# Antibody Fv mutants against a HypC-family chaperone

The target is a bacterial chaperone of the HypC/HybG/HupF family, small proteins that help assemble hydrogenases. The site lies mostly on β-strands and their adjoining loops, and mixes polar and hydrophobic side chains.

Target sequence: MCLAVPMRLIKFEGVNGIAEIDGVKRNVNLSFIENPEIGDYLIIHAGFAIQKLDEKEAMENIRLIKEMWEMQ

Starting Fv: VH: QVQLVQSGAEVKKPGSSVKVSCKASGYTFSTSVISWVRQAPGQGLEYLGIIFIILDTLNYNEKFKGRVTITADKSTSTAYMELSSLRSEDTAVYYCARPEEDDEDYSLGLLVWGQGTMVTVSS VL: DVVMTQSPLSLPVTLGQPASISCRSSQSVQNFDGINQLYWFQQRPGQSPRRLIYKASNRDSGVPDRFSGSGSGTDFTLKISRVEAEDVGVYYCMQLFFLPITFGQGTKLEIK

Backbone model:
């Protein structure tokens, strides 16, 4: 399972959020997200939420991030 | 050894711009965060902004809205901070800093600091 | 913005004696896991800030055991058990739970 899959923001205060996918919860840093809202889909890299996306955009960005990672 | 080396001191006139560089070595630049902080003479520390390098994702302190631009050049492992429309109160030492690598909580904890760049805005 | 208030702002100390610096935040800086996003820095004269303490109570590598941090939520303390000449400088607390990142005003430690 790739940790780059989008996760849903279920709770936040300040820059500290909790995101979830399939019952798995992670702390995430929201410093780069404008106006976070409960229910946002987040792309998470290295513990930072880097973008909020609709589901379609999330899948495309995951594909691109995986390609970038494999090039390293 | 992780290092951040900044460009040299600058003297500027009001209304001009300054661009400070911060060259990184000893770690993977592209996957890191670089923060910018300043310190006016005899004063405390003030946050300017942060950049997440690989995705060019930014946060700026609203106080500097429209005047601060933070960029990075991955090919040279160098981050930049540009401050425009300079005023005498922008006279300060400007620092770049980064958090520790691989912190599971990924805090912005400012572990490694550059040596600072003095920017003097003459009246 | 979260306001970080340090006291005292000036701290003359006799060499070998303890020192204590208080930092209060206008809002809690403790995250959902109970981790306090509170940091302490030392700035020696003419130098860049050096991080001493991360997440309220953890010493960074190379920081002497005489430095300790404590506190939770909104109230934090940096202690130096026996002040040495090399400890002269300004000490800052910083929070990074809320943006913008904010710092205390600084506490200038001097040897009497």
């Amino acid at each position: 399972m790739c940790l780059a899959v989008p996760m849903r923001l279920i709770k936040f205060e300040g820059v500290n959020g909790i995101a979830e996918i399939d019952g798995v919860k992670r702390n995430v840093n929201l410093s780069f997200i404008e106006n976070p809202e409960i229910g946002d889909y987040l792309i998470i890299h290295a513990g930072f939420a880097i973008q909020k996306l609709d589901e379609k955009e999330a899948m495309e960005n995951i594909r691109l991030i995986k390609e970038m990672w494999e090039m390293q | 050894q992780v290092q951040l080396v900044q460009s040299g001191a600058e003297v500027k006139k009001p209304g001009s711009s300054v661009k400070v560089s911060c060259k990184a070595s000893g770690y993977t630049f592209s996957t890191s965060v670089i923060s910018w902080v300043r310190q006016a003479p005899g004063q405390g520390l003030e946050y300017l902004g942060i950049i997440f390098i690989i995705l060019d994702t930014l946060n700026y302190n609203e106080k500097f809205k429209g005047r601060v631009t933070i960029t990075a050049d991955k090919s040279t492992s160098t981050a930049y901070m540009e401050l425009s429309s300079l005023r005498s109160e922008d006279t300060a030492v400007y620092y770049c800093a980064r958090p520790e690598e691989d912190d599971e909580d990924y805090s912005l904890g400012l572990l490694v600091w550059g040596q600072g760049t003095m920017v003097t805005v003459s009246s | 913005d979260v306001v970080m208030t340090q006291s005292p702002l000036s701290l003359p100390v006799t060499l070998g004696q303890p020192a204590s610096i208080s930092c209060r935040s206008s809002q809690s800086v403790q995250n959902f896991d109970g981790i306090n996003q509170l940091y302490w820095f030392q700035q020696r004269p003419g130098q860049s800030p050096r991080r001493l303490i991360y997440k309220a109570s953890n010493r960074d590598s190379g920081v002497p055991d005489r430095f300790s941090g404590s506190g939770s939520g909104t109230d934090f303390t940096l202690k130096i058990s026996r002040v040495e000449a090399e400890d002269v400088g300004v000490y800052y607390c910083m929070q990074l739970f809320f943006l913008p990142i904010t710092f205390g005003q600084g506490t200038k430690l001097e040897i009497k």

HC and LC mark the antibody's heavy and light chains, each numbered sequentially. All structures and effects on binding are a prediction model's presumably reasonable guesses, not measurements.

## HC Phe52 to Ser, HC Ser107 to Ile, LC Phe32 to Gln

This mutant ranks worse than the starting design, which is kept. It gives up two aromatic rings, but neither design is placed reliably on the target, so contacts cannot explain the result.

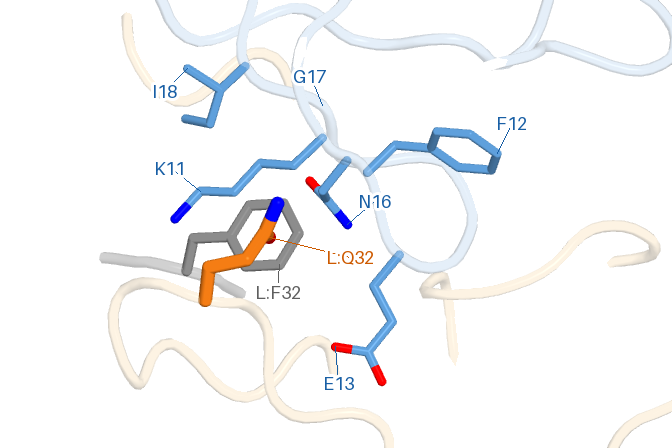
LC Phe32 to Gln near target Phe12, Asn16 and Ile18, with the old side chain gray, the new one orange and target residues blue. Here and below, any dashes link polar atoms that lie close in one sampled model; the text goes by what most predictions agree on, which may be fewer bonds.

## LC Leu96 to Asp

Predicted affinity rises sharply, and this becomes the best design so far. The antibody now has a credible pose, in which LC Asp96 of CDR-L3 only grazes target Phe48. So little contact suggests an indirect effect, perhaps on how the binding loops sit.

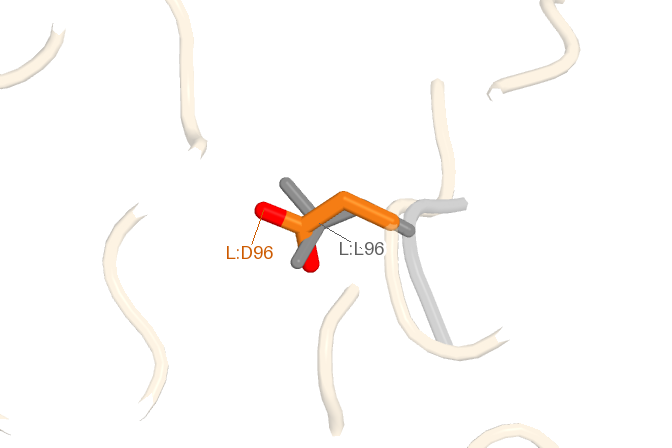
LC Leu96 to Asp, with the old binder overlaid on the new pose and no target residue close enough to draw.

## HC Phe52 to Leu, LC Leu99 to Tyr

The ranking is about unchanged, and neither mutation is kept. In CDR-H2, HC Phe52 lies against target Phe32, His45, Phe48 and Ile50, whereas Leu reaches only the first. LC Leu99 rests on target Ser31 and Phe32, while Tyr merely brushes the surface. The pose shifts, and new HC contacts with target His45 and Phe48 may compensate.

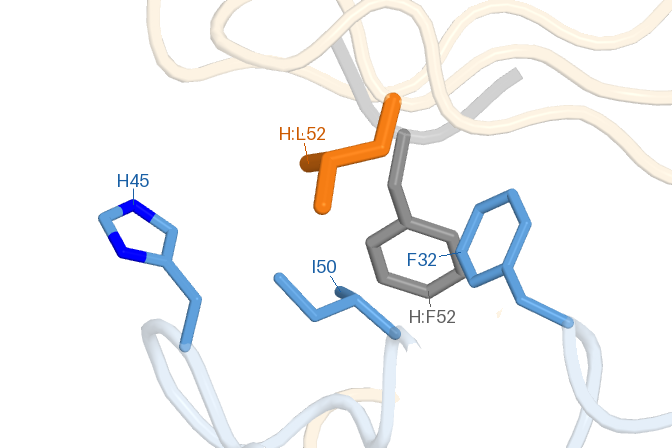
HC Phe52 to Leu beside target Phe32, His45 and Ile50, with the old binder overlaid on the new pose.

## HC Glu104 to Tyr, HC Leu108 to Ala, LC Gln30 to Leu

The mutant is a poorer predicted binder and is dropped. In CDR-H3, HC Tyr104 gains packing against target Arg26, but HC Ala108 loses the leucine's contacts with target Phe32 and Phe48. LC residue 30 skims target Asn16 either way. Uncovering the two target rings is a plausible cost.

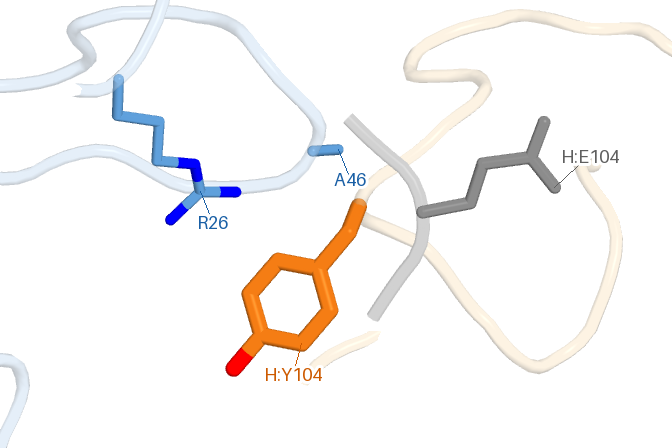
HC Glu104 to Tyr near target Arg26 and Ala46, with the old binder overlaid on the new pose.

## LC Gln37 to Phe

Predicted affinity holds roughly level, so Gln stays. This CDR-L1 residue lightly touches target Asn29 and Phe48, and Phe makes no lasting contact. Gains elsewhere, including LC Phe32 against target Lys11 and Phe12, may balance some lost HC contacts.

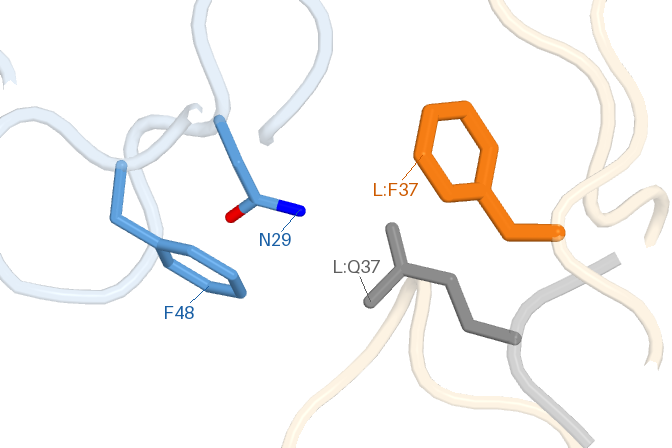
LC Gln37 to Phe near target Asn29 and Phe48.

## LC Phe32 to Gln, LC Asp33 to Tyr

Predicted affinity falls steeply, and the pair is discarded. In CDR-L1, LC Phe32 covers target Asn16, Gly17, Ile18 and Asn27, while LC Asp33 hydrogen-bonds to that same Asn27. The mutant has no reliable pose. Losing a flat packing surface, enlarging a small hydrogen-bond acceptor, or both could be responsible.

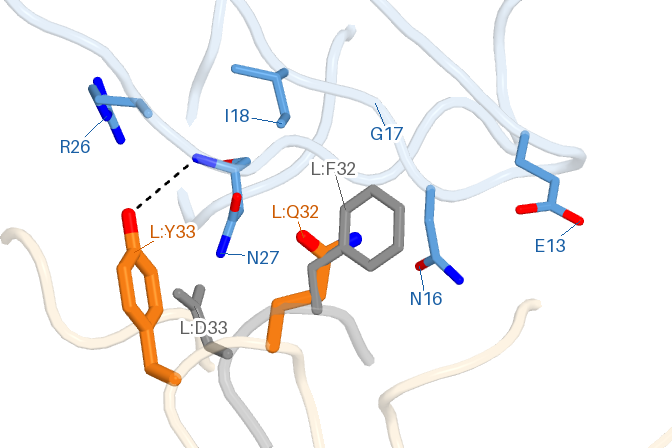
LC Phe32 to Gln and Asp33 to Tyr near target Asn16, Ile18 and Asn27.

## HC Leu55 to Arg, HC Ser107 to Thr, LC Asp33 to Tyr

This combination ranks far worse and is not kept. Beforehand, HC Leu55 of CDR-H2 sits against target Ile43, Ile50 and Gln51, a largely nonpolar spot, and HC Ser107 makes only glancing contact. Afterwards the pose is uncertain. Both mutants with LC Tyr33 lose their pose, hinting that a ring fits badly beside target Asn27, though neither isolates it.

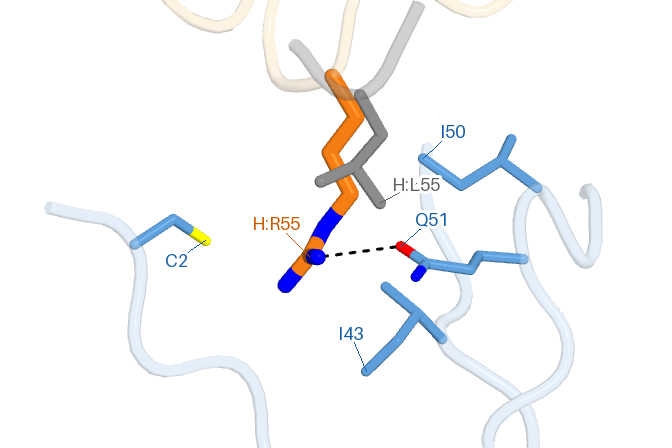
HC Leu55 to Arg near target Ile43, Ile50 and Gln51.

## HC Leu55 to Arg, HC Leu110 to His, LC Gln30 to Glu

These mutations are expected to reduce affinity and are left behind. HC Arg55 retains only target Ile50 of the leucine's partners, while HC His110 and LC Glu30 make no stable contact. The pose moves, breaking hydrogen bonds from HC Thr57 and Tyr106 to the target backbone. New contacts, including HC Val33 against target Phe32 and Phe48, apparently do not make up the loss.

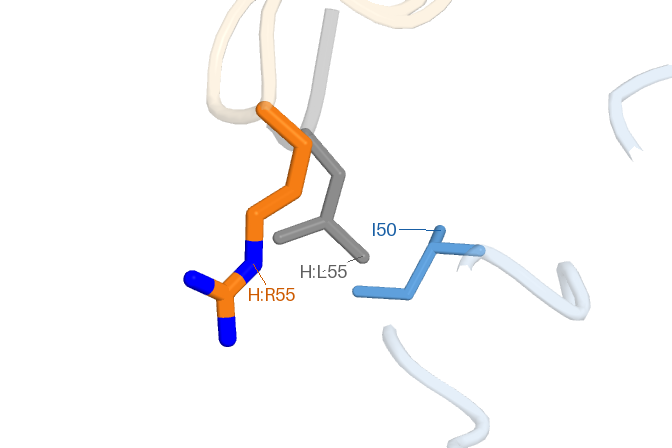
HC Leu55 to Arg beside target Ile50, with the old binder overlaid on the new pose.

## HC Val33 to Ser, HC Tyr106 to Gly

Predicted affinity is higher, and both mutations join LC Asp96 in the best design so far. HC Gly106 loses the tyrosine's hydrogen bond to the target Asn27 backbone and its packing against target Asn29 and Gly47, but keeps a backbone hydrogen bond with target Ala46. HC residue 33 has no consistent contact in either form, and HC Ile54 now reaches target His45. Glycine may let CDR-H3 settle more easily, but the contacts do not clearly explain the gain.

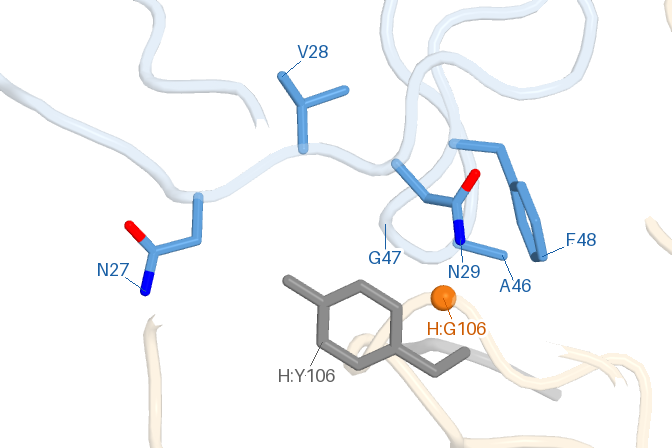
HC Tyr106 to Gly near target Asn27, Asn29, Ala46 and Gly47.

## HC Leu55 to Arg, LC Phe97 to Leu, LC Leu99 to Phe

The mutant ranks worse and is set aside. HC Arg55 keeps its packing against target Ile50 and hydrogen-bonds to target Gln51, but nearby HC Phe52 and Thr57 lose contacts. In CDR-L3, LC residue 97 lets go of target Asn16, and LC residue 99 of target Ser31. Poorer packing by either chain could outweigh the new bond.

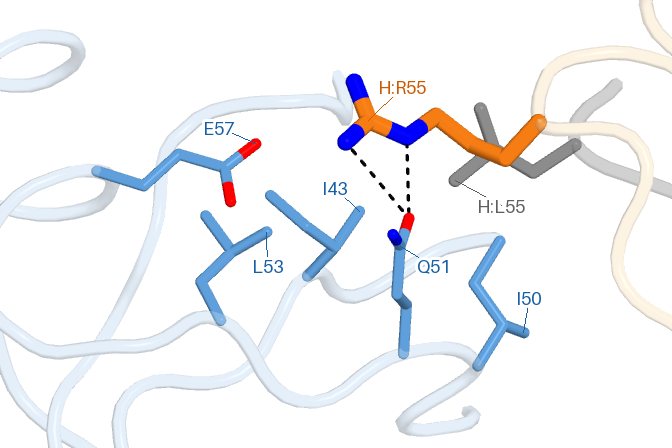
HC Leu55 to Arg among target Ile43, Ile50, Gln51, Leu53 and Glu57.

## HC Ile54 to Pro, HC Asp103 to Leu, HC Asp105 to Asn

The result is a far poorer predicted binder, so nothing carries forward. HC Ile54 contacts target Met1 and His45, and Pro keeps only the latter. The two aspartates hardly meet the target, as is true of their replacements. These small changes do not explain so large a drop, which may reflect altered loop shape or charge.

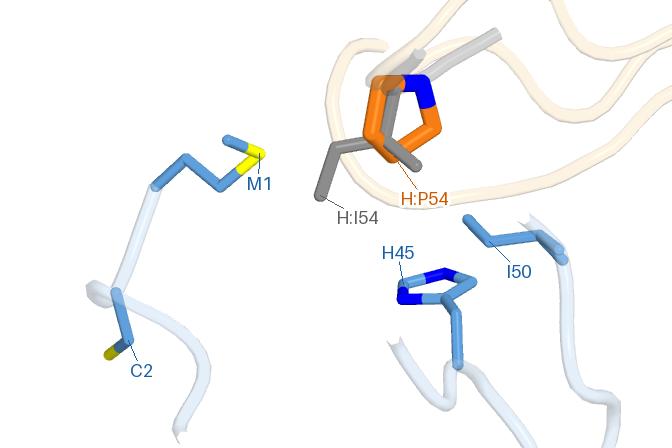
HC Ile54 to Pro near target Met1 and His45.

## LC Ile35 to Thr

Predicted affinity falls, leaving the best design so far unchanged. Neither side chain at this CDR-L1 position consistently meets the target, so contacts offer no explanation.

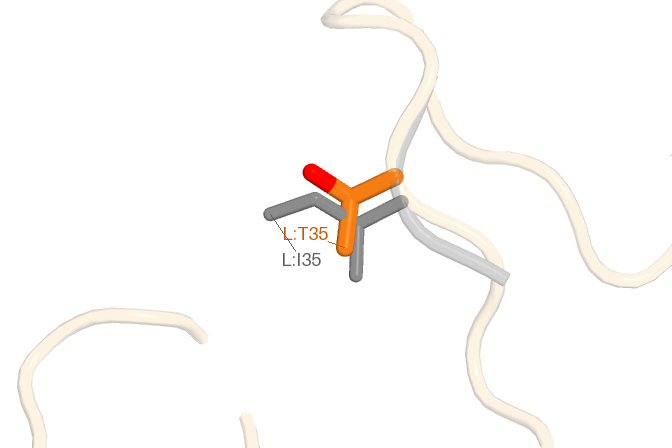
LC Ile35 to Thr, with no target residue near enough to draw.

## HC Ser33 to Val, LC Asn31 to Tyr, LC Ile35 to Thr

Together these are expected to enhance affinity greatly, and all three enter the best design so far. Where LC Asn31 only brushes target Asn16, Tyr lies along target Asn27, Val28 and Asn29. LC Gln30 gains a backbone hydrogen bond to target Asn16, and LC Phe32 reaches target Lys11 and Phe12, although HC Thr57 and Gly106 lose hydrogen bonds.

The restored HC Val33 and the new LC Thr35 touch the target only lightly. Since Thr35 alone ranks worse, the tyrosine's broad face against the strand is the likeliest contributor, but it is not tested separately.

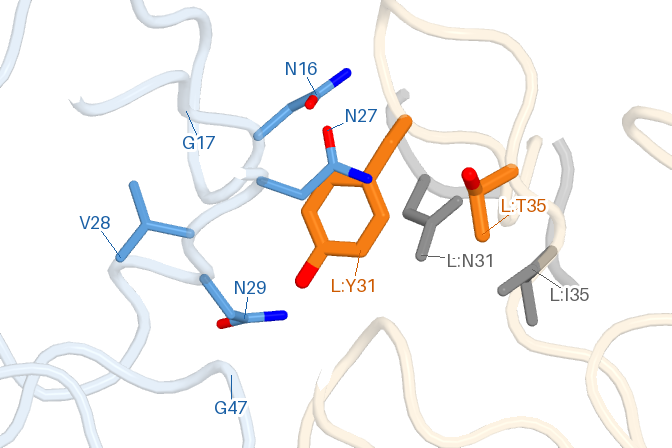
LC Asn31 to Tyr and Ile35 to Thr near target Asn16, Asn27, Val28 and Asn29.

## LC Gln30 to Thr, LC Asp33 to Thr

This pair ranks about the same and is not adopted. LC Thr33 preserves the hydrogen bond to target Asn27, suggesting that a small polar group serves without a charge. LC residue 30 loses its bond to target Asn16, perhaps offset by new ones from LC Tyr31 and Thr35 to target Asn29 and Asn27, respectively.

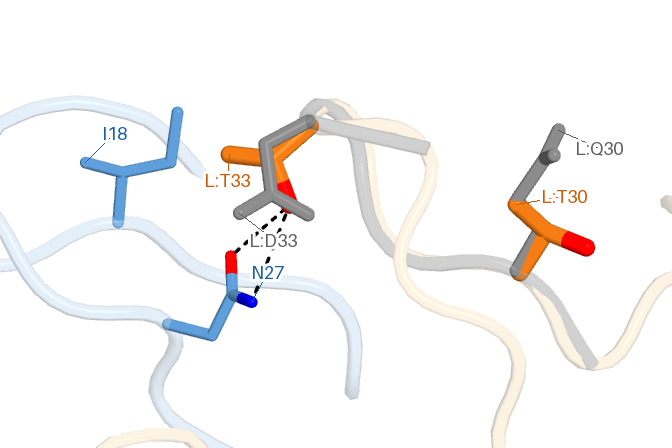
LC Asp33 to Thr and Gln30 to Thr, with target Ile18 and Asn27.

## HC Phe52 to Tyr, LC Tyr31 to Leu, LC Phe32 to Asn

Predicted affinity is far lower, and the mutant is rejected. It removes both CDR-L1 rings from the target's strands and adds a hydroxyl where HC Phe52 meets the largely hydrophobic patch around target Phe48. Any of these could matter, and no dependable pose remains to separate them.

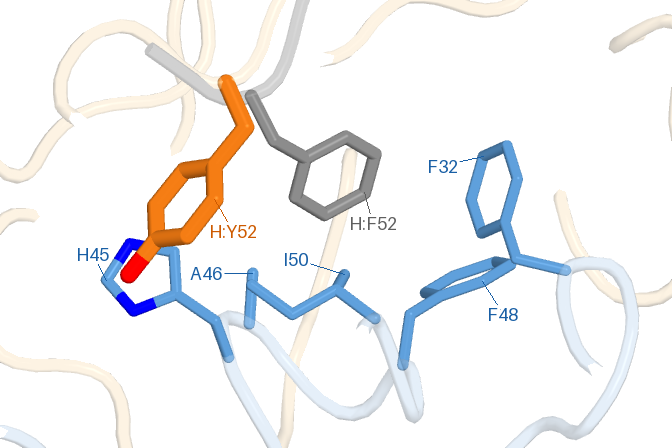
HC Phe52 to Tyr near target Phe32, His45, Phe48 and Ile50, with the mutant overlaid on the earlier pose.

## HC Leu58 to Ile, LC Tyr31 to Asn, LC Phe98 to Tyr

This mutant ranks far worse and is dropped. HC residue 58 still grazes target Phe32, and LC residue 98 still rests on target Val15. LC Asn31, however, loses the packing along target Asn27 to Asn29, and the LC Gln30 bond to target Asn16 disappears. This again points to LC Tyr31 without isolating it.

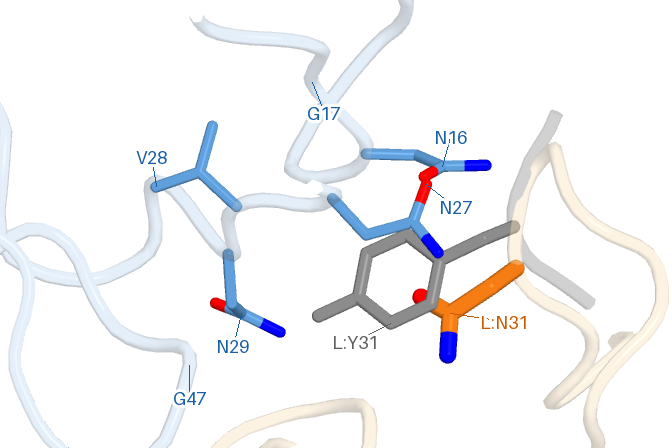
LC Tyr31 to Asn near target Asn16, Asn27, Val28 and Asn29.

## HC Tyr106 to Gly with LC Asn31 to Tyr, Ile35 to Thr and Leu96 to Asp

The best design overall differs from the start by these four mutations. It ranks far better and has a confidently predicted interface.

Final Fv: VH: QVQLVQSGAEVKKPGSSVKVSCKASGYTFSTSVISWVRQAPGQGLEYLGIIFIILDTLNYNEKFKGRVTITADKSTSTAYMELSSLRSEDTAVYYCARPEEDDEDGSLGLLVWGQGTMVTVSS VL: DVVMTQSPLSLPVTLGQPASISCRSSQSVQYFDGTNQLYWFQQRPGQSPRRLIYKASNRDSGVPDRFSGSGSGTDFTLKISRVEAEDVGVYYCMQDFFLPITFGQGTKLEIK

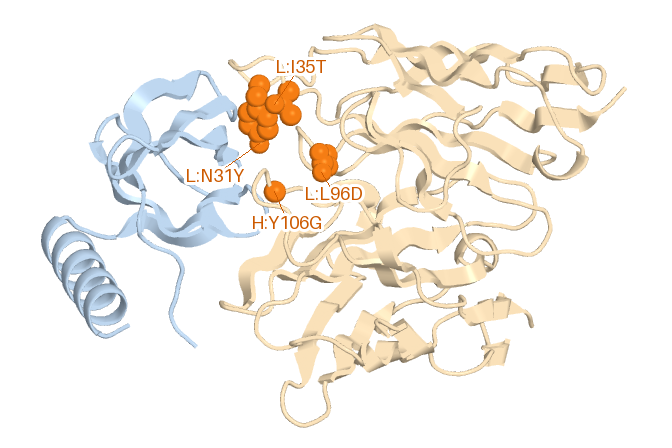
The final complex, with the target pale blue, the binder pale orange and side chains that differ from the start as orange spheres.

## What this target wants from a binder

The predictions favor aromatic rings at LC 31 and 32, covering target Asn27 to Asn29 and the surface from target Lys11 to Ile18. Beside them, a small hydrogen-bonding residue at LC 33, Asp or Thr, suits target Asn27.

They also favor hydrophobic cover for target Phe32, His45, Phe48 and Ile50, supplied by HC Phe52, Ile54, Leu55 and Leu108 and LC Leu99, with Leu apparently tolerated at HC 52. LC Phe97 and Phe98 cover target Val15. Asp is strongly preferred to Leu at LC 96 despite minimal contact, and HC 106 does not need a large side chain.

Changes to avoid, judging from combined mutations, are loss of the CDR-L1 rings, Tyr at LC 33, Arg at HC 55, Pro at HC 54 and Ala at HC 108, all of which accompany lower predicted affinity.